# Design review: an antibody Fv against a Burkholderiaceae bacteriophage protein

The target is a bacteriophage protein from Burkholderiaceae, or possibly one domain of it: MNVVEIKSCESQTTLSLSLYSGDEDEVRFLATISGAPFTGEILASTYVSGPPTALFDAMAASWTGWSGPKCWHAIDGELPLTATTTSLGKVTLIVEMRAASGDYTDTATATLKLEAGSLDRIADDVRSLFSA

Starting Fv, numbered sequentially along each chain: VH: QVQLVQSGAEVKKPGASVKVSCKASGYTSTDYVAHWVRQAPGQGLEWMGYINMLWSYKSYHQNFKDRVTMTRDTSISTAYMELSRLRSDDTAVYYCARSLYSPDLRIWMVIWGQGTTVTVSS VL: DIVMSQSPSSLSASVGDRVTITCKSSQSILYESRGKDLLAWYQQKPGKSPKLLIYWASTRASGVPDRFSGSGSGTDFTLTISSLQPEDFATYYCQQGRKPYTFGQGTKLEIK

Folding the sequences together gives this model.
């Protein structure tokens, strides 16, 4: 598996994850937002944070809902992911993109809505991407 | 000011398990990494692994991978390390240590617990 | 595993002396994303837990006296104590930040 696509159930907004490079210590991957009013892409690292697999596994394990946010972010803050439940079987996934270093202050944010019934498949896809 | 307080000393027989707790007190974010490091008598420091407190990602040193389990309970700001199938050479002081939230300190072992002595004797 | 070799294993020095401790990694520990070396120094006094002195090879941790400094890059690193004080009797460890994290074997500093 080379690319995982996570599409919002309420719009065309799509988060795509694909491997860029890596070793046992770190995987670098591309995160792309498309189908929204803008497109964006950022290179993120699993260094120390581990892959975002942990977030999607936790969402799937709690598919009936949870209180507060579930989070993952790359160690330098370039790709914050935040998941909250709204009501009955819906998840809001907020994807932020920021420069990992330098004086850049520009950010981009996209919001995806996910069905609880799709969380297992999404988690499986993400896990498969980062296991390769 | 953040402090880490570890559970008390343990004496165990070979083959048993030990579970050490590490509670953070004071104001603290849960967005940090908790490390476990041990030190056998008269020896240097040995890193065992870490757990991310917020999303529970774990990374264990190969030497402990089959015997160590690291867990956490964010509701009480506590990390746990369990070591199973204990041997006499597991006798050591076990430290927890944590990172801080700021980007410069997120990967480093900044705050250390007082240590927990585990003695394994037949 | 990245091996961290400290030198010397022990030394004795007098109050006021300048002391240097070296640490060599078996391979580069540069974190390319930040252009900084993944190296920390710790002080451990007898019966106490370690205390972070230096991180990112040369950055002094909060509350650490100015007499402590770190330098070096790539594979060769140095901890310097510019004017040794009686409270500096301790064992010093370097530590590299690639997984699995490894420590040097330690340098025991004794005050004459």
């Amino acid at each position: 598996m080379n690319v995982v696509e996570i599409k919002s159930c309420e719009s065309q907004t799509t988060l795509s994850l694909s491997l860029y490079s890596g070793d046992e210590d770190e995987v670098r991957f591309l995160a792309t937002i498309s189908g929204a009013p803008f497109t964006g892409e950022i290179l993120a690292s699993t260094y120390v944070s581990g892959p975002p697999t942990a977030l999607f596994d936790a969402m799937a394990a709690s598919w009936t809902g949870w209180s507060g946010p579930k989070c993952w972010h790359a160690i330098d803050g370039e790709l914050p992911l935040t998941a909250t439940t709204t009501s009955l079987g819906k998840v809001t996934l907020i994807v932020e993109m920021r420069a990992a270093s330098g004086d850049y202050t520009d950010t981009a944010t996209a919001t995806l809505k996910l069905e609880a019934g799709s969380l297992d498949r999404i988690a499986d896809d993400v896990r498969s991407l980062f296991s390769a | 000011q953040v402090q880490l307080v570890q559970s008390g000393a343990e004496v165990k027989k070979p083959g048993a398990s030990v579970k050490v707790s590490c509670k953070a007190s004071g104001y603290t974010s849960t967005d940090y990494v908790a490390h476990w490091v041990r030190q056998a008598p008269g020896q240097g420091l040995e890193w065992m692994g870490y757990i991310n407190m917020l999303w529970s990602y774990k990374s264990y040193h190969q030497n402990f991978k089959d015997r160590v389990t690291m867990t956490r309970d964010t509701s009480i700001s506590t990390a746990y390390m369990e070591l199973s199938r204990l041997r006499s050479d597991d006798t050591a002081v076990y430290y927890c240590a944590r990172s801080l939230y700021s980007p410069d300190l997120r990967i480093w072992m900044v705050i250390w617990g007082q240590g927990t002595t585990v003695t394994v004797s037949s | 595993d990245i091996v961290m070799s400290q030198s010397p294993s022990s030394l004795s020095a007098s109050v006021g002396d300048r002391v240097t401790i070296t640490c060599k990694s078996s391979q580069s520990i540069l974190y390319e994303s930040r252009g900084k070396d993944l190296l920390a120094w710790y002080q451990q006094k007898p019966g106490k837990s370690p205390k972070l002195l230096i991180y990112w090879a040369s950055t002094r941790a909060s509350g650490v006296p100015d007499r402590f400094s770190g330098s070096g890059s790539g594979t060769d690193f140095t901890l310097t104590i510019s004017s040794l004080q009686p409270e500096d009797f301790a064992t010093y460890y370097c530590q590299q930040g690639r997984k699995p994290y490894t420590f040097g074997q330690g340098t025991k500093l004794e005050i004459k």

All structures and binding effects described here are computed predictions, and none has been measured in a laboratory.

1. The first variant makes two light-chain swaps, L to Y at position 38 in CDR-L1 and Y to W at position 101 in CDR-L3. L38 rests against target Y47, while Y101 only grazes target V48. With both swaps introduced, predicted affinity falls sharply, and the starting Fv remains the working design. W101 lies against target Y47 and V48, but Y38 hardly reaches Y47. The heavy chain gains some contacts, while its W55, Y57 and R106 lose their packing against target H73, S49 and I75, respectively. The added bulk may shift the whole Fv, though neither swap can be blamed alone.

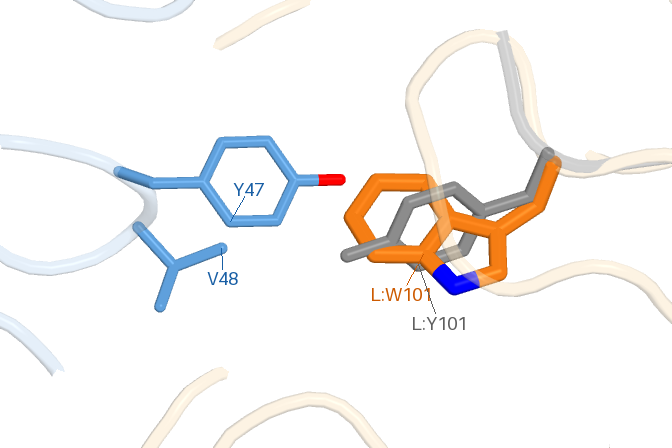
Light-chain Y to W at position 101, with the old binder laid onto the new pose, the old side chain gray, the new one orange, and target Y47 and V48 blue. The close-ups each come from a single predicted structure, whose polar contacts are dashed; some don't hold up in repeat predictions, and the text doesn't count them.

2. This variant swaps Y to V at heavy-chain position 57 in CDR-H2, where the tyrosine lies along target S49, G50 and P51. Owing to the swap, the complex is predicted to weaken greatly, and Y57 stays. The variant cannot be placed reliably on the target. A flat ring suits the exposed backbone and proline of such a stretch, and a short, branched valine probably cannot cover it.

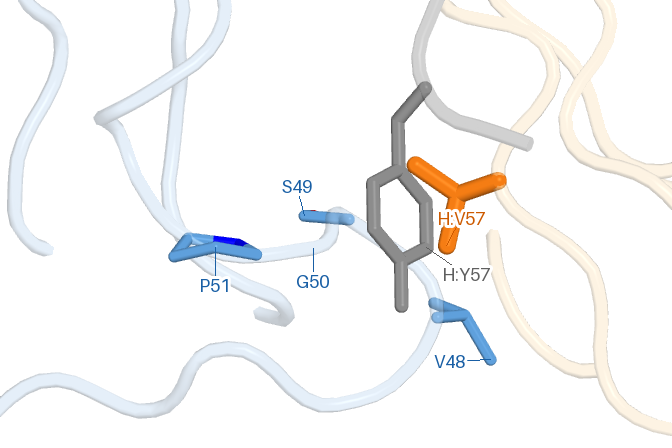
Heavy-chain Y to V at position 57, with target V48, S49, G50 and P51.

3. The swap is Y to Q at heavy-chain position 57, again replacing the ring that covers target S49 to P51. The expected effect is a far looser hold, so the working design is unchanged. No dependable binding geometry emerges here either. Since a longer polar side chain fares as poorly as a small hydrophobic one, the broad aromatic face is probably what matters.

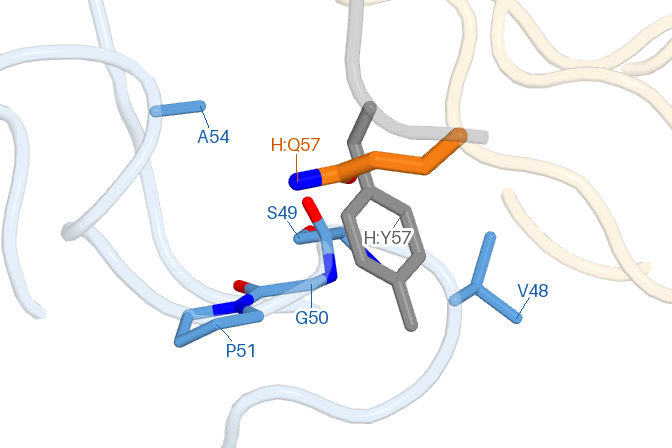
Heavy-chain Y to Q at position 57, with target V48 to P51 and A54.

4. This variant swaps R to E at light-chain position 34 in CDR-L1, where the arginine forms a salt bridge with target D76. With glutamate introduced, computed affinity drops steeply, and R34 is retained. The modelled complex is too uncertain to read contacts from. The likely cause is charge reversal, which turns attraction to D76 into repulsion.

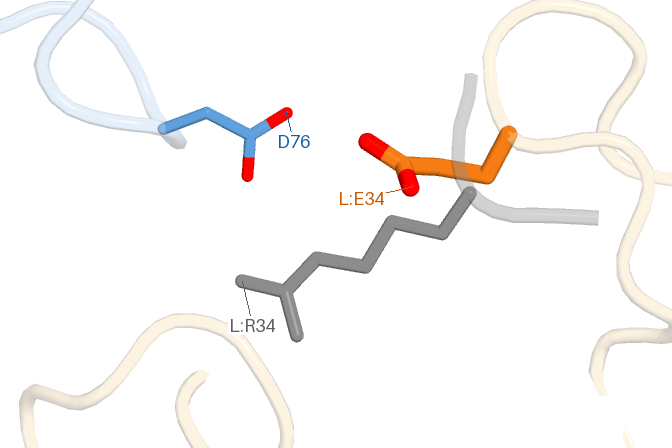
Light-chain R to E at position 34, with target D76.

5. Two swaps come together, D to K at heavy-chain position 31 in CDR-H1 and K to V at light-chain position 99 in CDR-L3. D31 sits against target H73 and hydrogen-bonds to it, while K99 leans on target D25 and bonds to it through its own backbone. Owing to the pair, the modelled complex weakens greatly, and neither is kept. The variant has no trustworthy placement. Losing a hydrogen-bond acceptor beside the histidine could hurt, as could losing a positive charge beside the aspartate, but the effects cannot be separated.

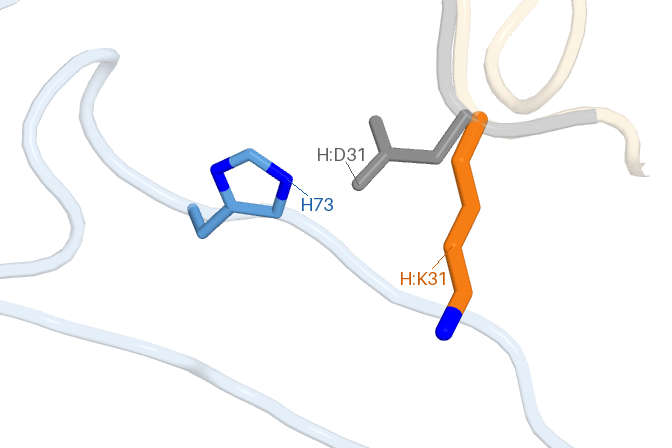
Heavy-chain D to K at position 31, with target H73 and the variant laid onto the earlier design's pose.

6. This variant pairs D to H at heavy-chain position 31 with R to V at light-chain position 98 in CDR-L3. D31 bonds to target H73, and R98 makes a salt bridge with target D25. The predicted effect is a much looser hold, and both swaps are dropped. H31 finds no stable partner, and V98 merely brushes target Y47. Heavy-chain Y101 picks up a hydrogen bond to target H73, which apparently does not make up for the lost polar pairings. Either swap, or both, could be responsible.

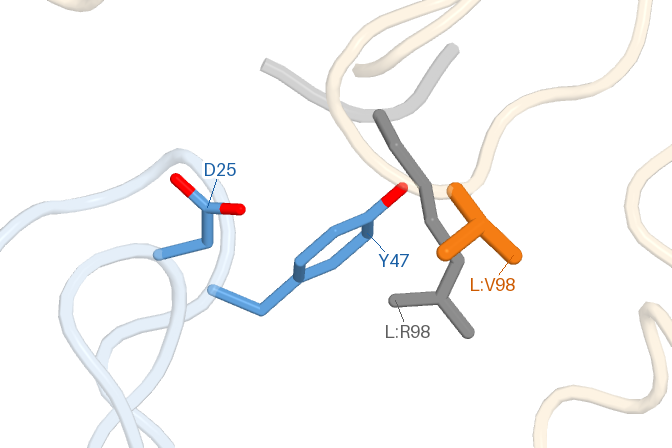
Light-chain R to V at position 98, with target D25 and Y47.

7. The swap is Y to R at light-chain position 31 in CDR-L1, where the tyrosine rests on target Y47. With arginine introduced, predicted affinity rises, and this variant becomes the working design. R31 still lies against Y47 and adds salt bridges to target E26 and D76. Nearby, light-chain S33 gains a hydrogen bond to D76, and light-chain R34 settles against that same residue. Arginine probably suits this spot because its long stem preserves the packing while its charged tip reaches the surrounding acids.

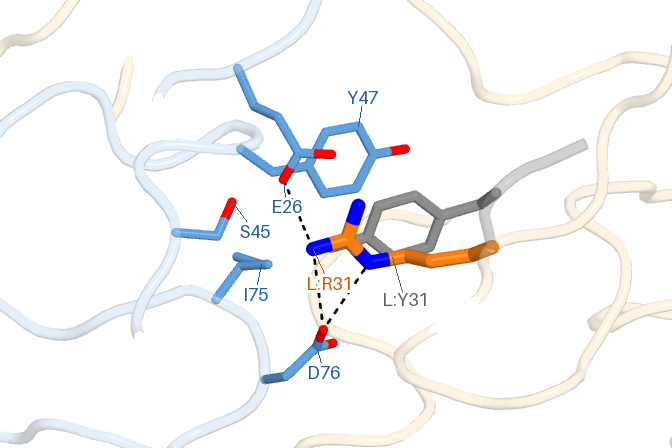
Light-chain Y to R at position 31, with target E26, S45, Y47, I75 and D76.

8. This variant swaps L to T at light-chain position 38, where the leucine now only skims target Y47. Owing to the swap, the complex is expected to strengthen, and T38 joins the working design. Threonine touches Y47 just as lightly, so its own contacts do not explain the gain. Light-chain R98 moves its salt bridge from target D25 to E26, and light-chain K99 loses its backbone bond to D25. A smaller side chain may let the neighbouring loops settle differently.

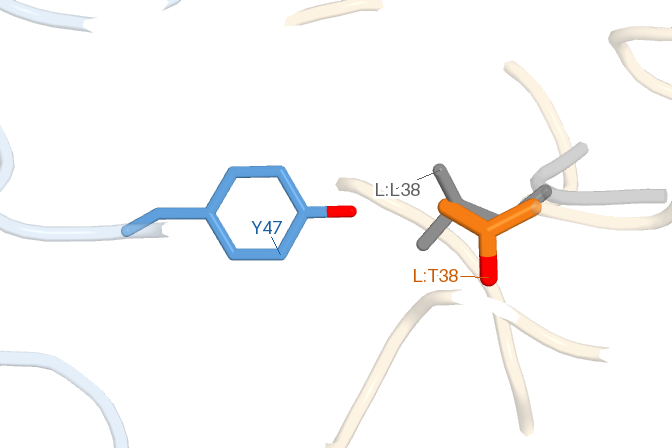
Light-chain L to T at position 38, with target Y47.

9. The swap is R to I at heavy-chain position 106 in CDR-H3. The arginine hydrogen-bonds to target H73 and lies across both H73 and I75. The computed effect is a far looser hold, so R106 stays. Isoleucine keeps only the I75 contact, and heavy-chain D31 also loses its packing against H73. New light-chain contacts with target D23, D25 and E26 do not compensate. The position seems to need reach and a polar tip to engage the histidine.

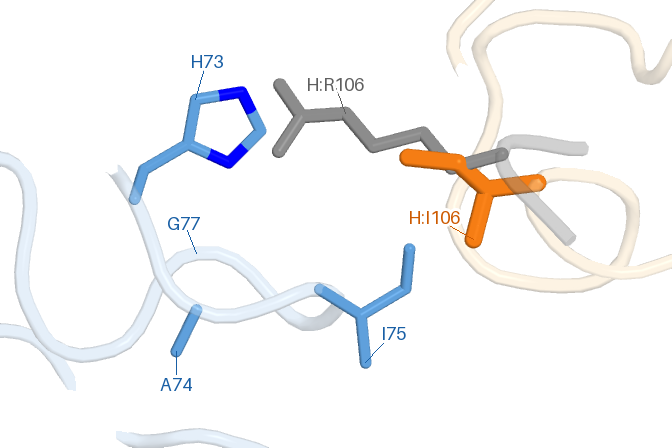
Heavy-chain R to I at position 106, with target H73, A74, I75 and G77.

10. This variant swaps G to L at light-chain position 97 in CDR-L3, where the glycine backbone hydrogen-bonds to target Y47. With leucine introduced, modelled affinity falls, and G97 is kept. The backbone bond survives, and heavy-chain V33 and Y57 even gain contact with target V48, so the contacts leave the decline unexplained. The new side chain adds no target contact of its own and may strain a loop shape that glycine adopts easily.

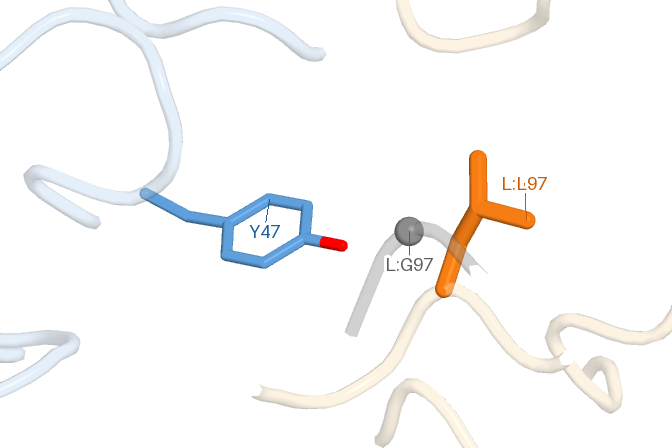
Light-chain G to L at position 97, with target Y47.

11. Two light-chain swaps come together, S to T at position 33 in CDR-L1 and P to K at position 100 in CDR-L3. S33 hydrogen-bonds to target D76, and P100 scarcely reaches target D25. Owing to the pair, the predicted complex strengthens, and both enter the working design. T33 trades the hydrogen bond for packing against D76. K100 forms salt bridges with target E24 and D25, and its backbone bonds to target Y47. Heavy-chain V33 and N52 also engage target V48, while heavy-chain W55 leaves target S49 and W72 and meets L55. The added charge pairing is a plausible source of the gain, but neither swap is tested alone.

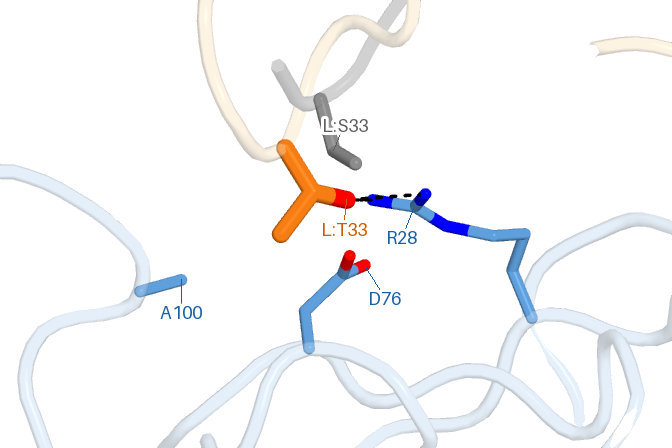
Light-chain S to T at position 33, with target R28, D76 and A100.

12. The swap is W to F at heavy-chain position 55 in CDR-H2. The tryptophan sits against the target's helical A54, L55 and A58 and hydrogen-bonds to the backbone of target C71. The predicted hold is about as tight as before, and W55 stays. Phenylalanine lies instead against target S49, W72 and H73. Heavy-chain Y32 takes over from heavy-chain D31 at H73, and heavy-chain V33 loses target V48. This region appears to accept either aromatic ring, with gains and losses roughly cancelling.

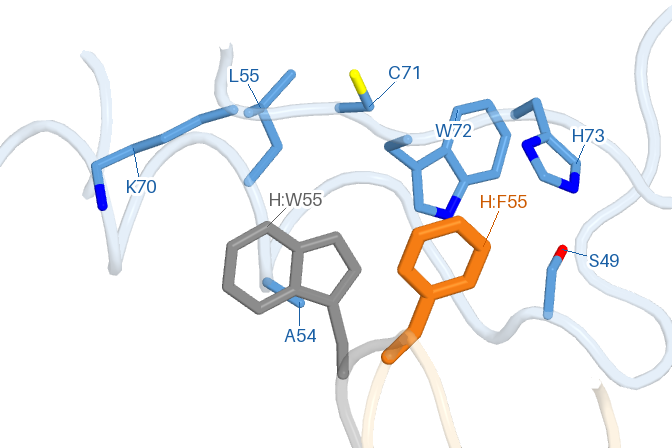
Heavy-chain W to F at position 55, with target S49, A54, L55 and K70 to H73.

13. This variant swaps T to L at light-chain position 33, where the threonine rests against target D76. With leucine introduced, expected affinity holds roughly steady, and the working design keeps T33. L33 reaches target L43 and forms a backbone-to-backbone hydrogen bond with target S101, but light-chain R34 loses its salt bridge to D76. The new contacts probably just offset that loss.

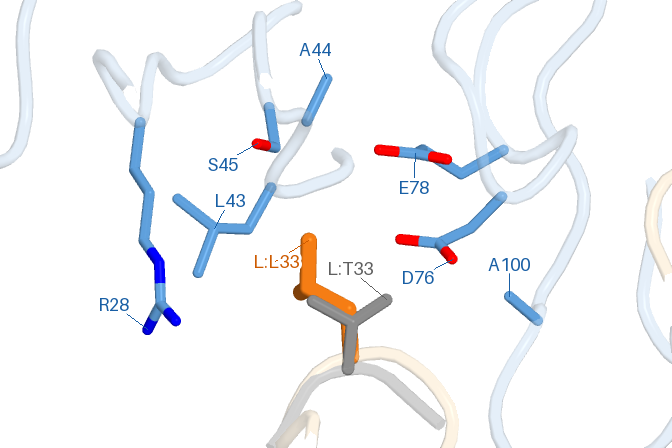
Light-chain T to L at position 33, with target residues including L43, S45, D76 and A100.

14. The swap is P to R at heavy-chain position 103 in CDR-H3, where the proline makes only glancing contact with target I75, D76 and G77. After the swap, the complex is predicted to stay about as strong, and P103 is retained. The arginine lies against target Y104 and bonds to the backbone of target A99, but it also comes close to the target's own R98. Repulsion between the like charges may cancel the benefit.

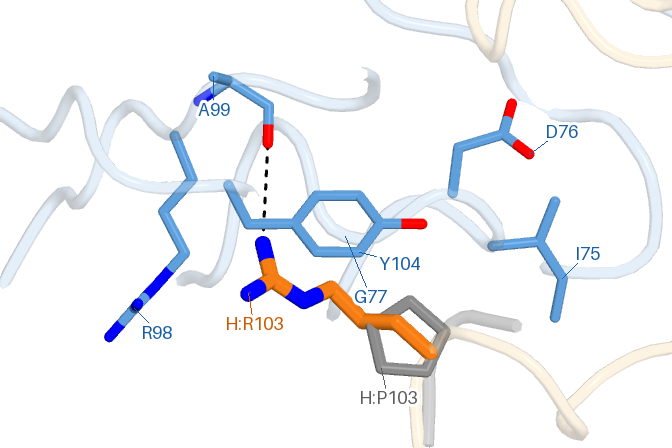
Heavy-chain P to R at position 103, with target I75 to G77, R98, A99 and Y104.

The best design overall is variant 11, which has a confidently modelled interface and is predicted to bind far better than the starting Fv. Its swaps are all in the light chain: Y to R at position 31, S to T at position 33, L to T at position 38 and P to K at position 100.

Final Fv: VH: QVQLVQSGAEVKKPGASVKVSCKASGYTSTDYVAHWVRQAPGQGLEWMGYINMLWSYKSYHQNFKDRVTMTRDTSISTAYMELSRLRSDDTAVYYCARSLYSPDLRIWMVIWGQGTTVTVSS VL: DIVMSQSPSSLSASVGDRVTITCKSSQSILRETRGKDTLAWYQQKPGKSPKLLIYWASTRASGVPDRFSGSGSGTDFTLTISSLQPEDFATYYCQQGRKKYTFGQGTKLEIK

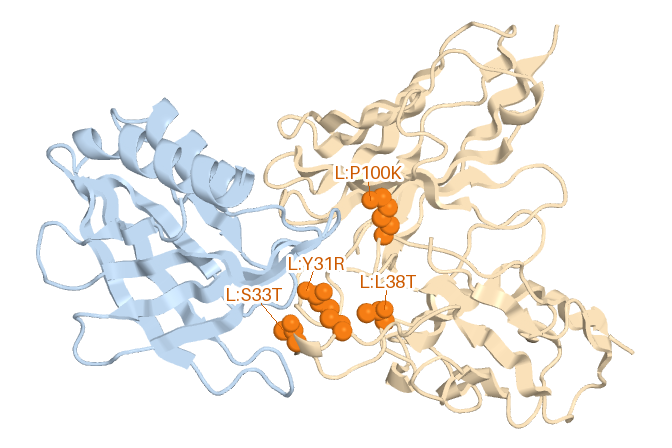
The whole final complex, with the target pale blue, the binder pale orange and the side chains that differ from the start as orange spheres.

The predictions favor positive light-chain residues facing the target's acidic D23 to E26 stretch and D76. Light-chain R31 pairs with target E26 and D76 while covering Y47, and light-chain R34 also pairs with D76. Light-chain R98, K99 and K100 line the acidic stretch. Near target Y47 they favor small residues, glycine at light-chain position 97 and threonine at 38, whereas light-chain position 33 accepts threonine or leucine.

On the heavy chain, they favor an aromatic ring at position 57 over target V48 to P51, with V33, Y50 and N52 around target V48, and either tryptophan or phenylalanine at position 55. Target H73 is best served by hydrogen-bonding partners, here heavy-chain R106 and D31, while heavy-chain R106 and I107 cover target I75.

The predictions argue against an acid facing target D76, removing the ring at heavy-chain position 57, a short hydrophobic residue at heavy-chain position 106, and bulk at light-chain position 97. Paired swaps also warn, less conclusively, against enlarging light-chain positions 38 and 101, or replacing heavy-chain D31 while removing positive charge from CDR-L3. Added positive charge is expected to help where it meets the target's acids, and it brings no clear gain beside target R98.